The target is a SWIM-type domain-containing protein from Micromonosporaceae.

Target sequence: MRLSFDPEEPPEDPPAECVSPTVWRLSYRLHRSHQLAVADRCTCGDPFPCSSRRLVERGFLAALGVNTEVGRPGDLLDRLTQEER

Starting antibody Fv, numbered sequentially along each chain: VH: EVQLQESGPSLVKPSQTLSLTCSVTGDSITSPYLSWIRKFPGNKLEYMGYIYGAELTYYHPSLKSRISITRDTSKNQYYLQLNSVTTEDTATYYCARSQLLYWGQGTSVTVSS VL: DIVLTQSPATLSVTPGDSVSLSCRASQSVSNKLHWYQQKSHESPRLLIKYASQLLSGIPSRFSGSGSGTDFTLSINSVETEDFGMYFCQQSKQLPRTFGGGTKLEIK

The two are predicted to dock like this:
Amino acid sequence: MRLSFDPEEPPEDPPAECVSPTVWRLSYRLHRSHQLAVADRCTCGDPFPCSSRRLVERGFLAALGVNTEVGRPGDLLDRLTQEER
Amino acid sequence: EVQLQESGPSLVKPSQTLSLTCSVTGDSITSPYLSWIRKFPGNKLEYMGYIYGAELTYYHPSLKSRISITRDTSKNQYYLQLNSVTTEDTATYYCARSQLLYWGQGTSVTVSS
Amino acid sequence: DIVLTQSPATLSVTPGDSVSLSCRASQSVSNKLHWYQQKSHESPRLLIKYASQLLSGIPSRFSGSGSGTDFTLSINSVETEDFGMYFCQQSKQLPRTFGGGTKLEIK
């Protein structure tokens, strides 16, 4: 599948390729607060990639319908909802 | 810290396929994103494309018919193939990751008879 | 493609001078404009992302400003290690594109 956007500059609104808009929007919010900062650190202060950064990347893939082979889809949604706070 | 290193031939003949490997080490082994960029003689940089996850790709339109970006998840290695090269493909090739913060050292490729 | 036009092409200065490098986009890139330094025989180094966010480890004499189509990289009191090429790069729209570069050289 070819994408029309750069995943490191994800659109705020779900792209045309998106199959799960809710997962996309949650992942986007987490993406904004967990960026690569300096000295190999995430903006949250943890080493990059932090657990939230990795969750963002899994969330975008899942929202695009790319099945990750680790974890269940429901667990991903639950974790995204918890991390968004 | 993330480290990237390109490898492959430094000389390729016209019409052949250029094949390069990017090896990624450090704490970003599970990151799904990697880009390829090249720098032509004269300091012109061109974004060639990316791979995201196992098979989500973007290719620059001018390269779309000739380029393939793939990965081996077990080795954390990424591959660039560029078919039917011409002398205009002579450049230094880089792989980059993490919002283009981490770049490999680059590998110089000359396309010549 | 979004074209980024950098000016001047070459900037010759003496250490201690303050300089500004321009990058103009053919259409708005909002704040999605980034600045790189590349010295001879090295890979590009990200200095500033999103127009004005200075990376830690980059000297504070570097700063960036602008939005939309007009962007500036400023270096206060140039030091000898600052000589090299400077590129802007936009991430608003695929393909990502780079400017043609400004060469900062010793006078």
């Amino acid at each position: 599948m070819r994408l029309s956007f750069d995943p490191e500059e994800p659109p705020e609104d779900p792209p045309a390729e998106c199959v799960s808009p809710t997962v996309w929007r949650l992942s986007y919010r987490l993406h904004r607060s967990h960026q690569l900062a300096v000295a190999d650190r995430c903006t949250c202060g943890d080493p990059f990639p932090c657990s939230s950064r990795r969750l963002v990347e899994r969330g975008f893939l899942a929202a695009l319908g790319v099945n990750t082979e680790v974890g269940r889809p429901g667990d991903l949604l639950d974790r995204l909802t918890q991390e968004e706070r | 810290e993330v480290q990237l290193q390109e490898s492959g031939p430094s000389l390729v003949k016209p019409s052949q396929t250029l094949s390069l490997t990017c090896s990624v080490t450090g704490d970003s082994i599970t990151s799904p994103y990697l880009s390829w960029i090249r720098k032509f003689p004269g300091n012109k940089l061109e974004y060639m494309g990316y791979i995201y996850g196992a098979e989500l790709t973007y290719y620059h339109p001018s390269l779309k018919s000739r380029i393939s970006i793939t990965r081996d998840t077990s080795k954390n290695q990424y591959y660039l193939q560029l078919n039917s090269v011409t002398t205009e493909d002579t450049a230094t090739y880089y792989c980059a990751r993490s919002q283009l913060l981490y770049w490999g050292q680059g590998t110089s490729v000359t396309v010549s008879s | 493609d979004i074209v980024l036009t950098q000016s001047p092409a070459t900037l010759s200065v003496t250490p201690g001078d303050s300089v500004s490098l321009s990058c103009r986009a053919s259409q708005s890139v909002s704040n999605k404009l980034h600045w790189y330094q590349q010295k001879s025989h090295e890979s590009p180094r990200l200095l500033i992302k999103y127009a004005s966010q200075l990376l830690s480890g980059i000297p504070s004499r570097f700063s960036g400003s602008g939005s939309g189509t007009d962007f500036t990289l400023s270096i206060n009191s140039v030091e000898t290690e600052d000589f090299g090429m400077y590129f802007c790069q936009q991430s608003k729209q695929l393909p990502r594109t780079f400017g043609g570069g400004t060469k900062l050289e010793i006078k």

Every structure we discuss, and every gain, loss or tie, is a computed estimate rather than a measurement.

## Mutant 1: VH Y102S

We begin in CDR-H3 with VH Y102S, where Tyr102 has no stable contact with the target. Against the reference, our best design so far and for now the starting one, predicted binding is about equivalent. Serine makes no contact either, so the ring seems to matter little, although VH Tyr59 now rests against target Arg2. We keep the reference.

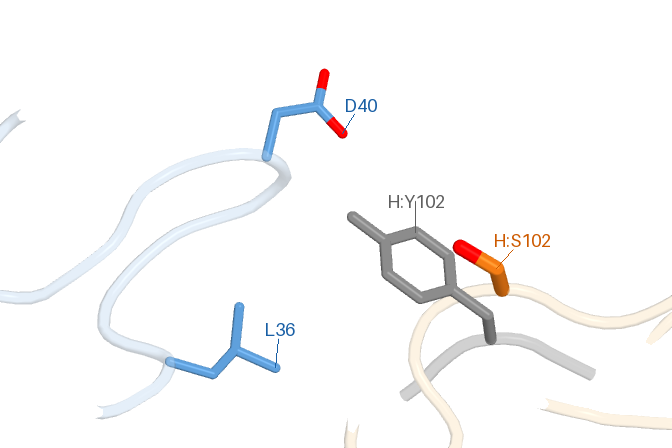
VH Y102S with target Leu36 and Asp40, showing the old side chain in gray, the new one in orange and target residues in blue. These views use one predicted model apiece and draw its polar contacts as dashes; only those that persist from model to model count as bonds in the text.

## Mutant 2: VL R96P

In CDR-L3, VL R96P replaces an arginine that forms a salt bridge with target Asp6. This is predicted to be a far poorer binder than the reference, and we set it aside. The complex cannot be modelled with confidence. Proline has no charge to offer the aspartate and also constrains the backbone, and either could be responsible.

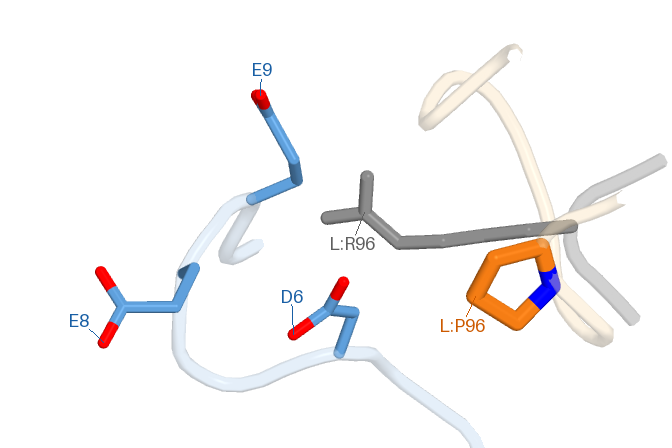
VL R96P with target Asp6, Glu8 and Glu9.

## Mutant 3: VL K32D

VL K32D reverses a charge in CDR-L1, where Lys32 lies against target Glu9 and forms a salt bridge with it. Predicted affinity goes down, so the lysine stays. Again there is no reliable structure to inspect, but exchanging an attraction for a repulsion between two carboxylates is a plausible cause.

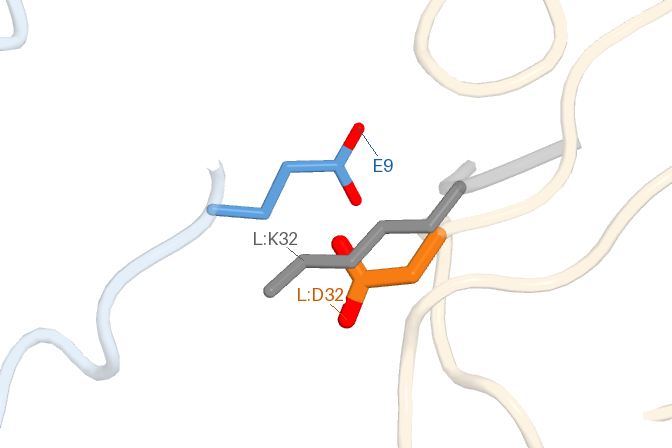
VL K32D with target Glu9.

## Mutant 4: VH I29F

Next is VH I29F in CDR-H1, where the isoleucine makes no lasting contact with the target. Compared with the reference, predicted binding is stronger, and this mutant becomes the new reference.

Phe29 settles against target Pro49 and the helix residues Arg53 and Arg54. An aromatic face suits both a proline ring and arginine side chains, so the added surface probably helps. Elsewhere, VH Glu55 gains a backbone hydrogen bond with target Met1 and VH Tyr59 meets target Arg2, while VH Tyr52 loses its hydrogen bond to the backbone of target Glu57.

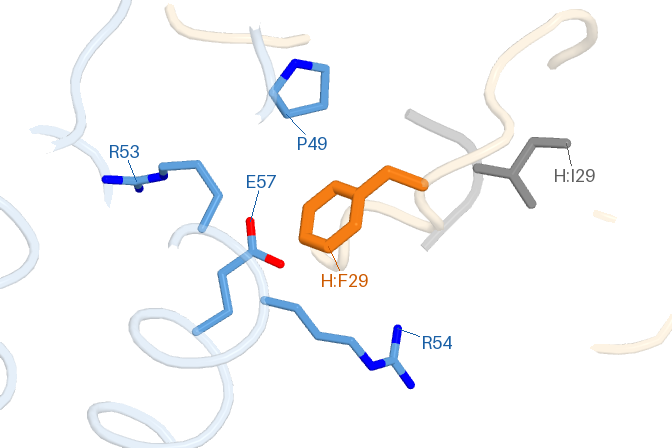
VH I29F with target Pro49, Arg53, Arg54 and Glu57.

## Mutant 5: VH E55M and VL L55Y

Here we have two substitutions, VH E55M/VL L55Y. In CDR-H2, Glu55 bonds backbone to backbone with target Met1, and in CDR-L2, Leu55 only grazes target Leu36. The pair is expected to bind less well than the reference, and neither is kept.

VH Met55 preserves the backbone bond, and VL Tyr55 makes fuller contact with target Leu36. These contacts do not explain the loss, and we cannot assign it to either substitution.

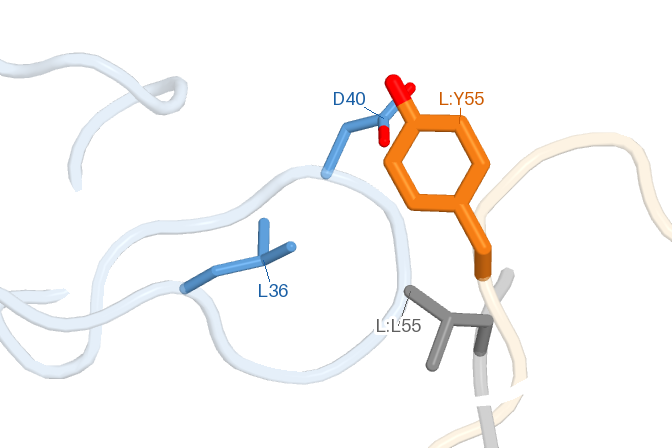
VL L55Y with target Leu36 and Asp40.

## Mutant 6: VL Y50Q/R96D

Now consider VL Y50Q/R96D. Tyr50, in CDR-L2, lies against target Glu9 and hydrogen-bonds to it, while Arg96 in the current reference bridges to both target Asp6 and Glu8. Predicted affinity falls steeply, and we discard the pair.

No trustworthy arrangement of the complex emerges. The mutant removes a ring beside one target carboxylate and puts a negative charge near two others. That agrees with the proline result in suggesting a need for VL Arg96, though the two substitutions cannot be separated here.

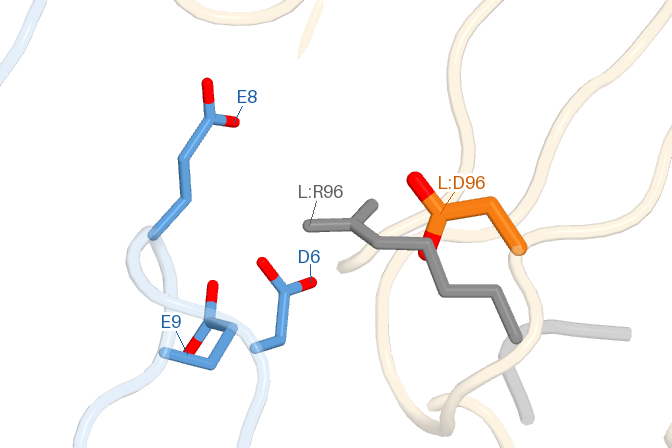
VL R96D with target Asp6, Glu8 and Glu9.

## Mutant 7: VH L101R

VH L101R takes us back to CDR-H3, where Leu101 just brushes target Leu36. Relative to the reference, modelled binding is stronger, and we carry Arg101 forward.

The arginine now packs against target Leu36, presumably helped by its longer reach. Its positive charge may also suit the nearby target Asp40, although no salt bridge appears in this structure.

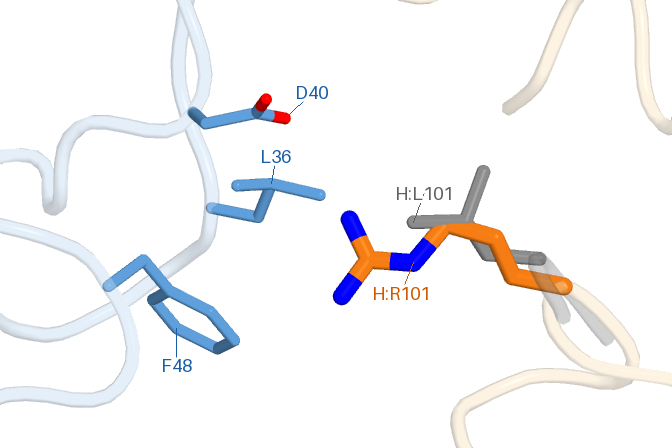
VH L101R with target Leu36, Asp40 and Phe48.

## Mutant 8: VH S98A

In the same loop, VH S98A removes the hydroxyl from a serine that has only glancing contact with target Glu8. The prediction puts this binder on par with the reference, which stays unchanged. Alanine touches the glutamate just as lightly, so the hydroxyl apparently contributes little.

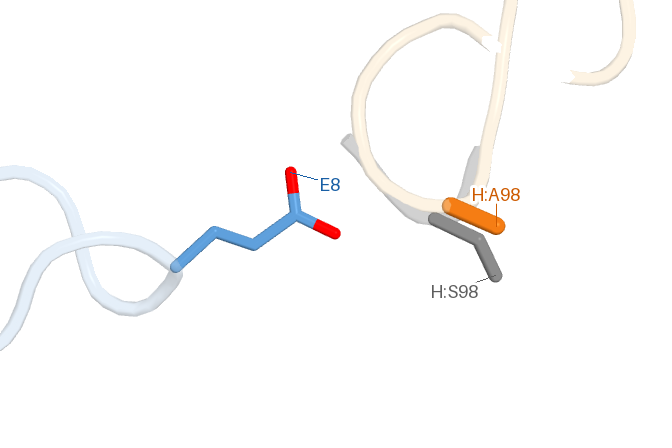
VH S98A with target Glu8.

## Mutant 9: VH Y52M

VH Y52M changes a CDR-H2 tyrosine that rests on target Pro7 and Leu61 and, in this reference, hydrogen-bonds to target Glu57. Predicted affinity drops sharply, so we retain the tyrosine.

Methionine still reaches target Pro7 and Leu61 but loses the hydrogen bond. New contacts, from VH Ser31 to target Glu57 and VL Ser56 to target Ala39, do not compensate. A flexible hydrophobic chain seems a poor substitute for a rigid ring carrying a hydrogen-bond donor.

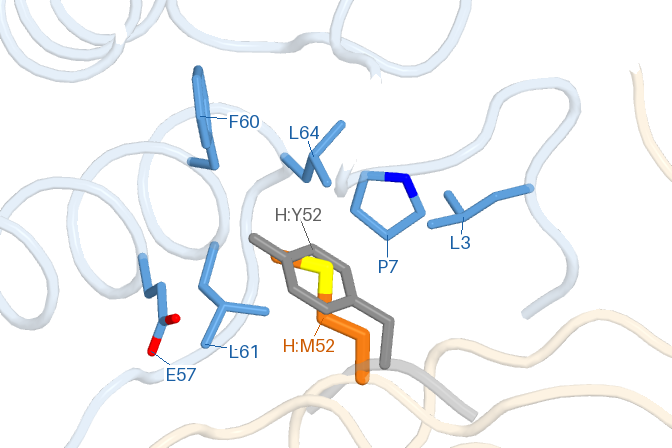
VH Y52M with target Leu3, Pro7, Glu57, Phe60, Leu61 and Leu64.

## Mutant 10: VH Y50D

Nearby is VH Y50D. This CDR-H2 tyrosine packs against target Leu3 and Pro7 and hydrogen-bonds to the backbone of target Phe5. Against the reference, computed binding is weaker, and the substitution is dropped.

Aspartate holds none of these contacts, probably being too short and too polar for that surface. VH Tyr52 picks up target Leu3, but the losses spread. VH Tyr33 gives up its hydrogen bond to target Asp6, VH Glu55 its bond to target Met1, and VL Ser91 its packing on target Glu9.

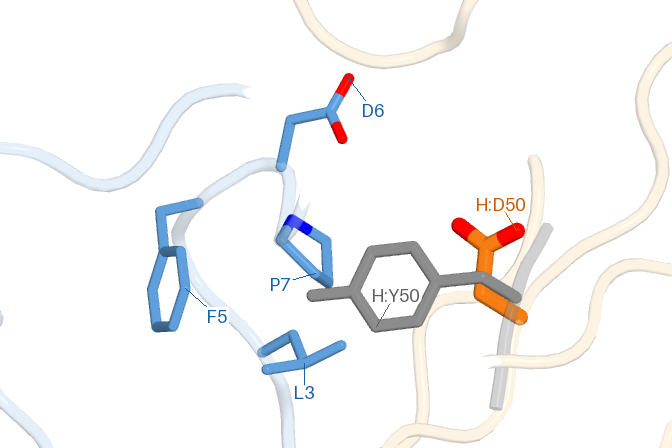
VH Y50D with target Leu3, Phe5, Asp6 and Pro7.

## Mutant 11: VH Y52R

With VH Y52R we revisit the tyrosine that contacts target Pro7, Leu61 and Glu57. The mutant is expected to be a much poorer binder, and the reference stands.

Its placement on the target is uncertain. Arginine could in principle pair with the glutamate, but the surroundings are largely hydrophobic and a charge there is probably costly. Like methionine, it also lacks the aromatic ring.

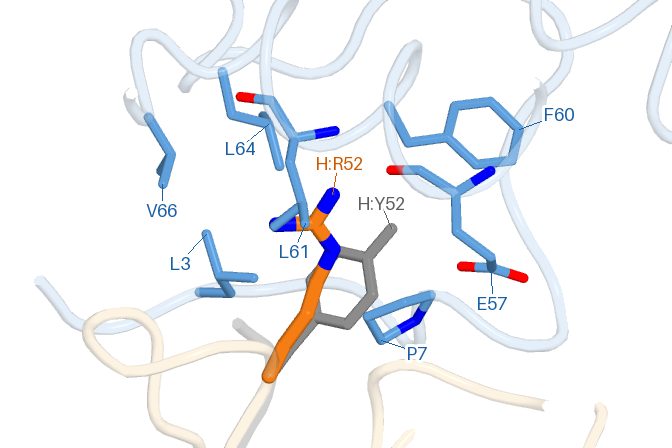
VH Y52R, overlaid on the reference pose, with target Leu3, Pro7, Glu57, Phe60, Leu61, Leu64 and Val66.

## Mutant 12: VL L94W

VL L94W enlarges a CDR-L3 leucine that sits against target Phe5 and Asp6. Predicted affinity is far lower, so leucine remains. We get no dependable model of the complex. One possibility is that the bulky indole cannot fit where leucine already meets the target's N-terminal segment.

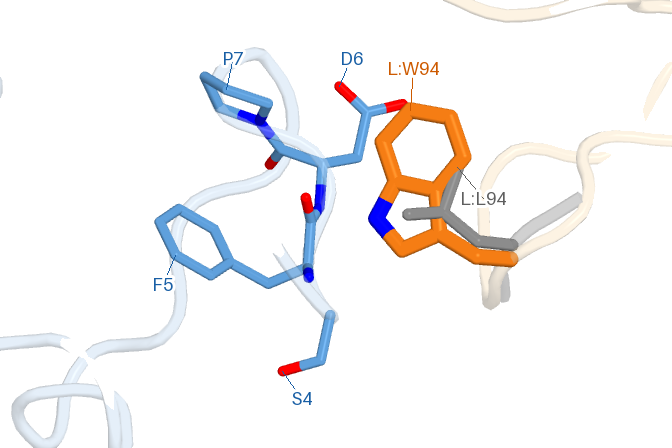
VL L94W, overlaid on the reference pose, with target Ser4, Phe5, Asp6 and Pro7.

## Mutant 13: VL S91R

Also in CDR-L3, VL S91R replaces a serine that touches target Glu9 and hydrogen-bonds to it. Next to the reference, predicted binding is weaker, and we keep the serine.

Arg91 does form a salt bridge, with target Glu8, but the position loses its hold on Glu9. Two more hydrogen bonds disappear, from VH Tyr33 to target Asp6 and from VH Gln99 to the backbone of target Glu8. The long side chain seems to disturb a network worth more than one new ion pair.

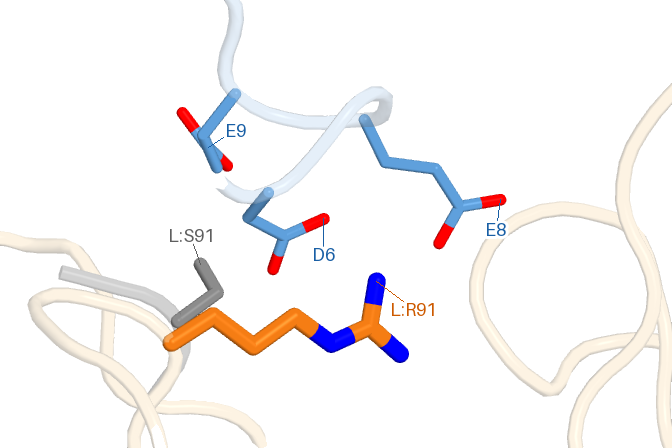
VL S91R with target Asp6, Glu8 and Glu9.

## Mutant 14: VH Y52W and VL K49L

This mutant combines VH Y52W/VL K49L. Tyr52 has its contacts with target Pro7, Leu61 and Glu57, and Lys49, a framework residue, hydrogen-bonds to the backbone of target Leu36. Together they are predicted to give a better binder, which becomes our reference.

VH Trp52 keeps a hydrogen bond to target Glu57 and spreads across target Leu3, Phe5, Pro7, Glu57, Phe60, Leu61 and Leu64. VL Leu49 has no steady contact, and VH Gln99 gains a hydrogen bond to target Glu9. The indole offers what methionine and arginine could not, a broad aromatic surface with a donor. That makes it the likelier source of the gain, but neither substitution is tested alone.

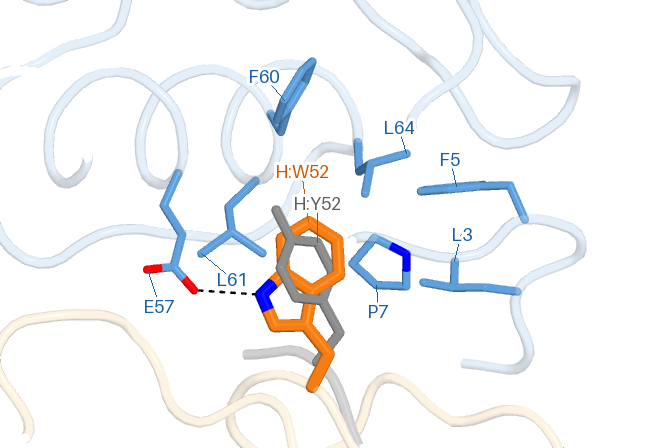
VH Y52W with target Leu3, Phe5, Pro7, Glu57, Phe60, Leu61 and Leu64.

## Mutant 15: VH A54K

VH A54K adds a positive charge in CDR-H2, at an alanine with no regular target contact. Predicted affinity is essentially flat, and we leave the alanine in place. Lysine finds no partner either, which probably explains the tie. A new contact elsewhere, between VL Ser56 and target Asp40, brings no evident benefit.

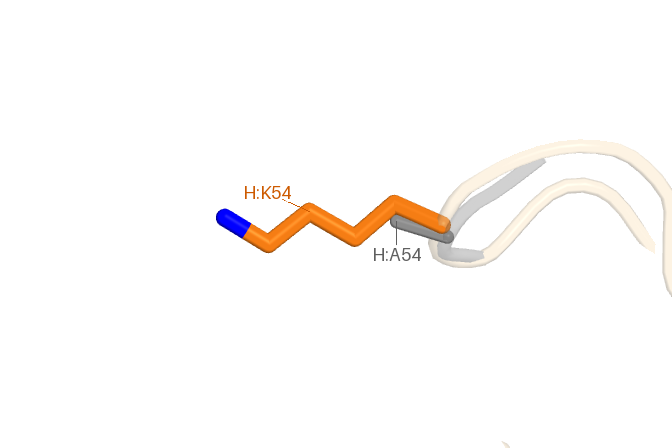
VH A54K, with no target residue near enough to be drawn.

## Mutant 16: VL Y50L

VL Y50L changes, this time by itself, the tyrosine that packs on and hydrogen-bonds to target Glu9. Against the reference, modelled binding is weaker, so tyrosine stays.

Leucine loses both interactions. Target Glu9 also loses its hydrogen bond from VH Gln99 and its packing with VL Ser91. Gains elsewhere, VH Ser28 with target Arg54, VL Leu49 with target Leu36 and VL Ser56 with target Asp40, do not make up the difference. The phenol likely helps position the glutamate for several partners, a role glutamine may also have failed to fill.

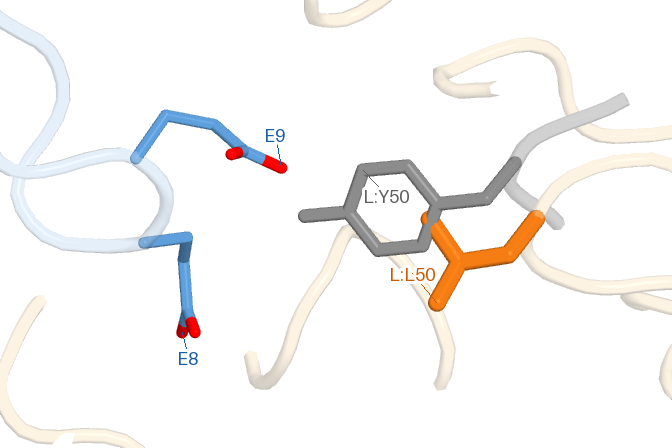
VL Y50L with target Glu8 and Glu9.

## Mutant 17: VL L54S

VL L54S makes a CDR-L2 residue smaller and polar, at a leucine with no persistent target contact. The mutant is expected to bind about as well as the reference and is not adopted. Serine also stays clear of the target, so the position appears peripheral, and a contact gained between VH Pro32 and target Glu57 makes little difference.

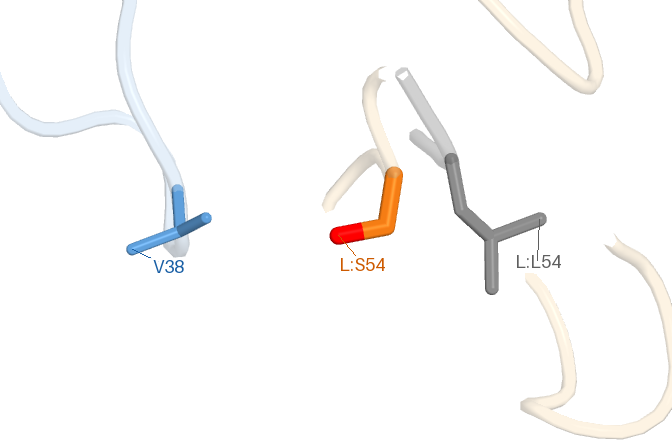
VL L54S with target Val38.

## The design and its target

The best design overall is mutant 14, carrying VH I29F/Y52W/L101R and VL K49L. It is predicted to bind far better than the starting antibody, with moderate confidence in the modelled interface.

Its sequence is: VH: EVQLQESGPSLVKPSQTLSLTCSVTGDSFTSPYLSWIRKFPGNKLEYMGYIWGAELTYYHPSLKSRISITRDTSKNQYYLQLNSVTTEDTATYYCARSQLRYWGQGTSVTVSS VL: DIVLTQSPATLSVTPGDSVSLSCRASQSVSNKLHWYQQKSHESPRLLILYASQLLSGIPSRFSGSGSGTDFTLSINSVETEDFGMYFCQQSKQLPRTFGGGTKLEIK

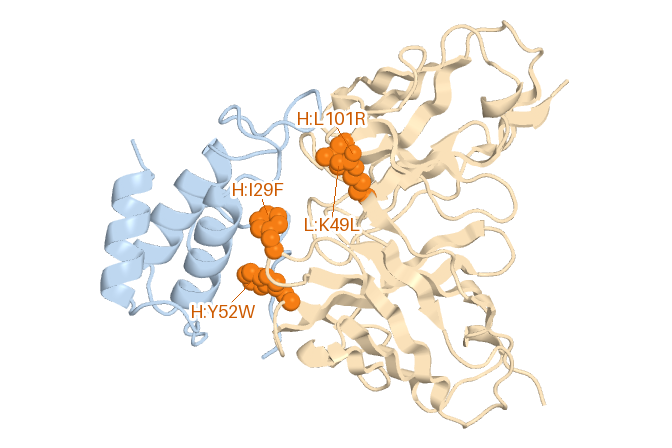
The whole final complex, with the target in pale blue, the binder in pale orange and side chains that differ from the start as orange spheres.

So what does this target want? Along its acidic loop, the predictions favor well-placed positive charges and hydrogen-bond donors. VL Arg96 and VH Tyr33 hold target Asp6, and VH Gln99 holds target Glu8. Target Glu9 is met by VL Lys32, Tyr50 and the small Ser91, together with VH Gln99.

On the hydrophobic surface, they favor aromatic rings that can also donate a hydrogen bond. VH Tyr50 covers target Leu3 and Pro7, while VH Trp52 spans that loop and the helix bearing target Glu57, Phe60, Leu61 and Leu64. Beside them, VH Glu55 and Thr57 pair backbone to backbone with the target's N-terminus. The predictions also favor extending the interface, with an aromatic VH Phe29 against target Pro49, Arg53 and Arg54, and a long, positive VH Arg101, which in the final model forms a salt bridge with target Asp40.

They disfavor acidic residues facing the acidic loop, the loss of VL Arg96, and removal of the rings at VH 50, VH 52 or VL 50. They also disfavor bulky replacements at VL 91 and 94, where even a new salt bridge from Arg91 does not pay for the contacts lost.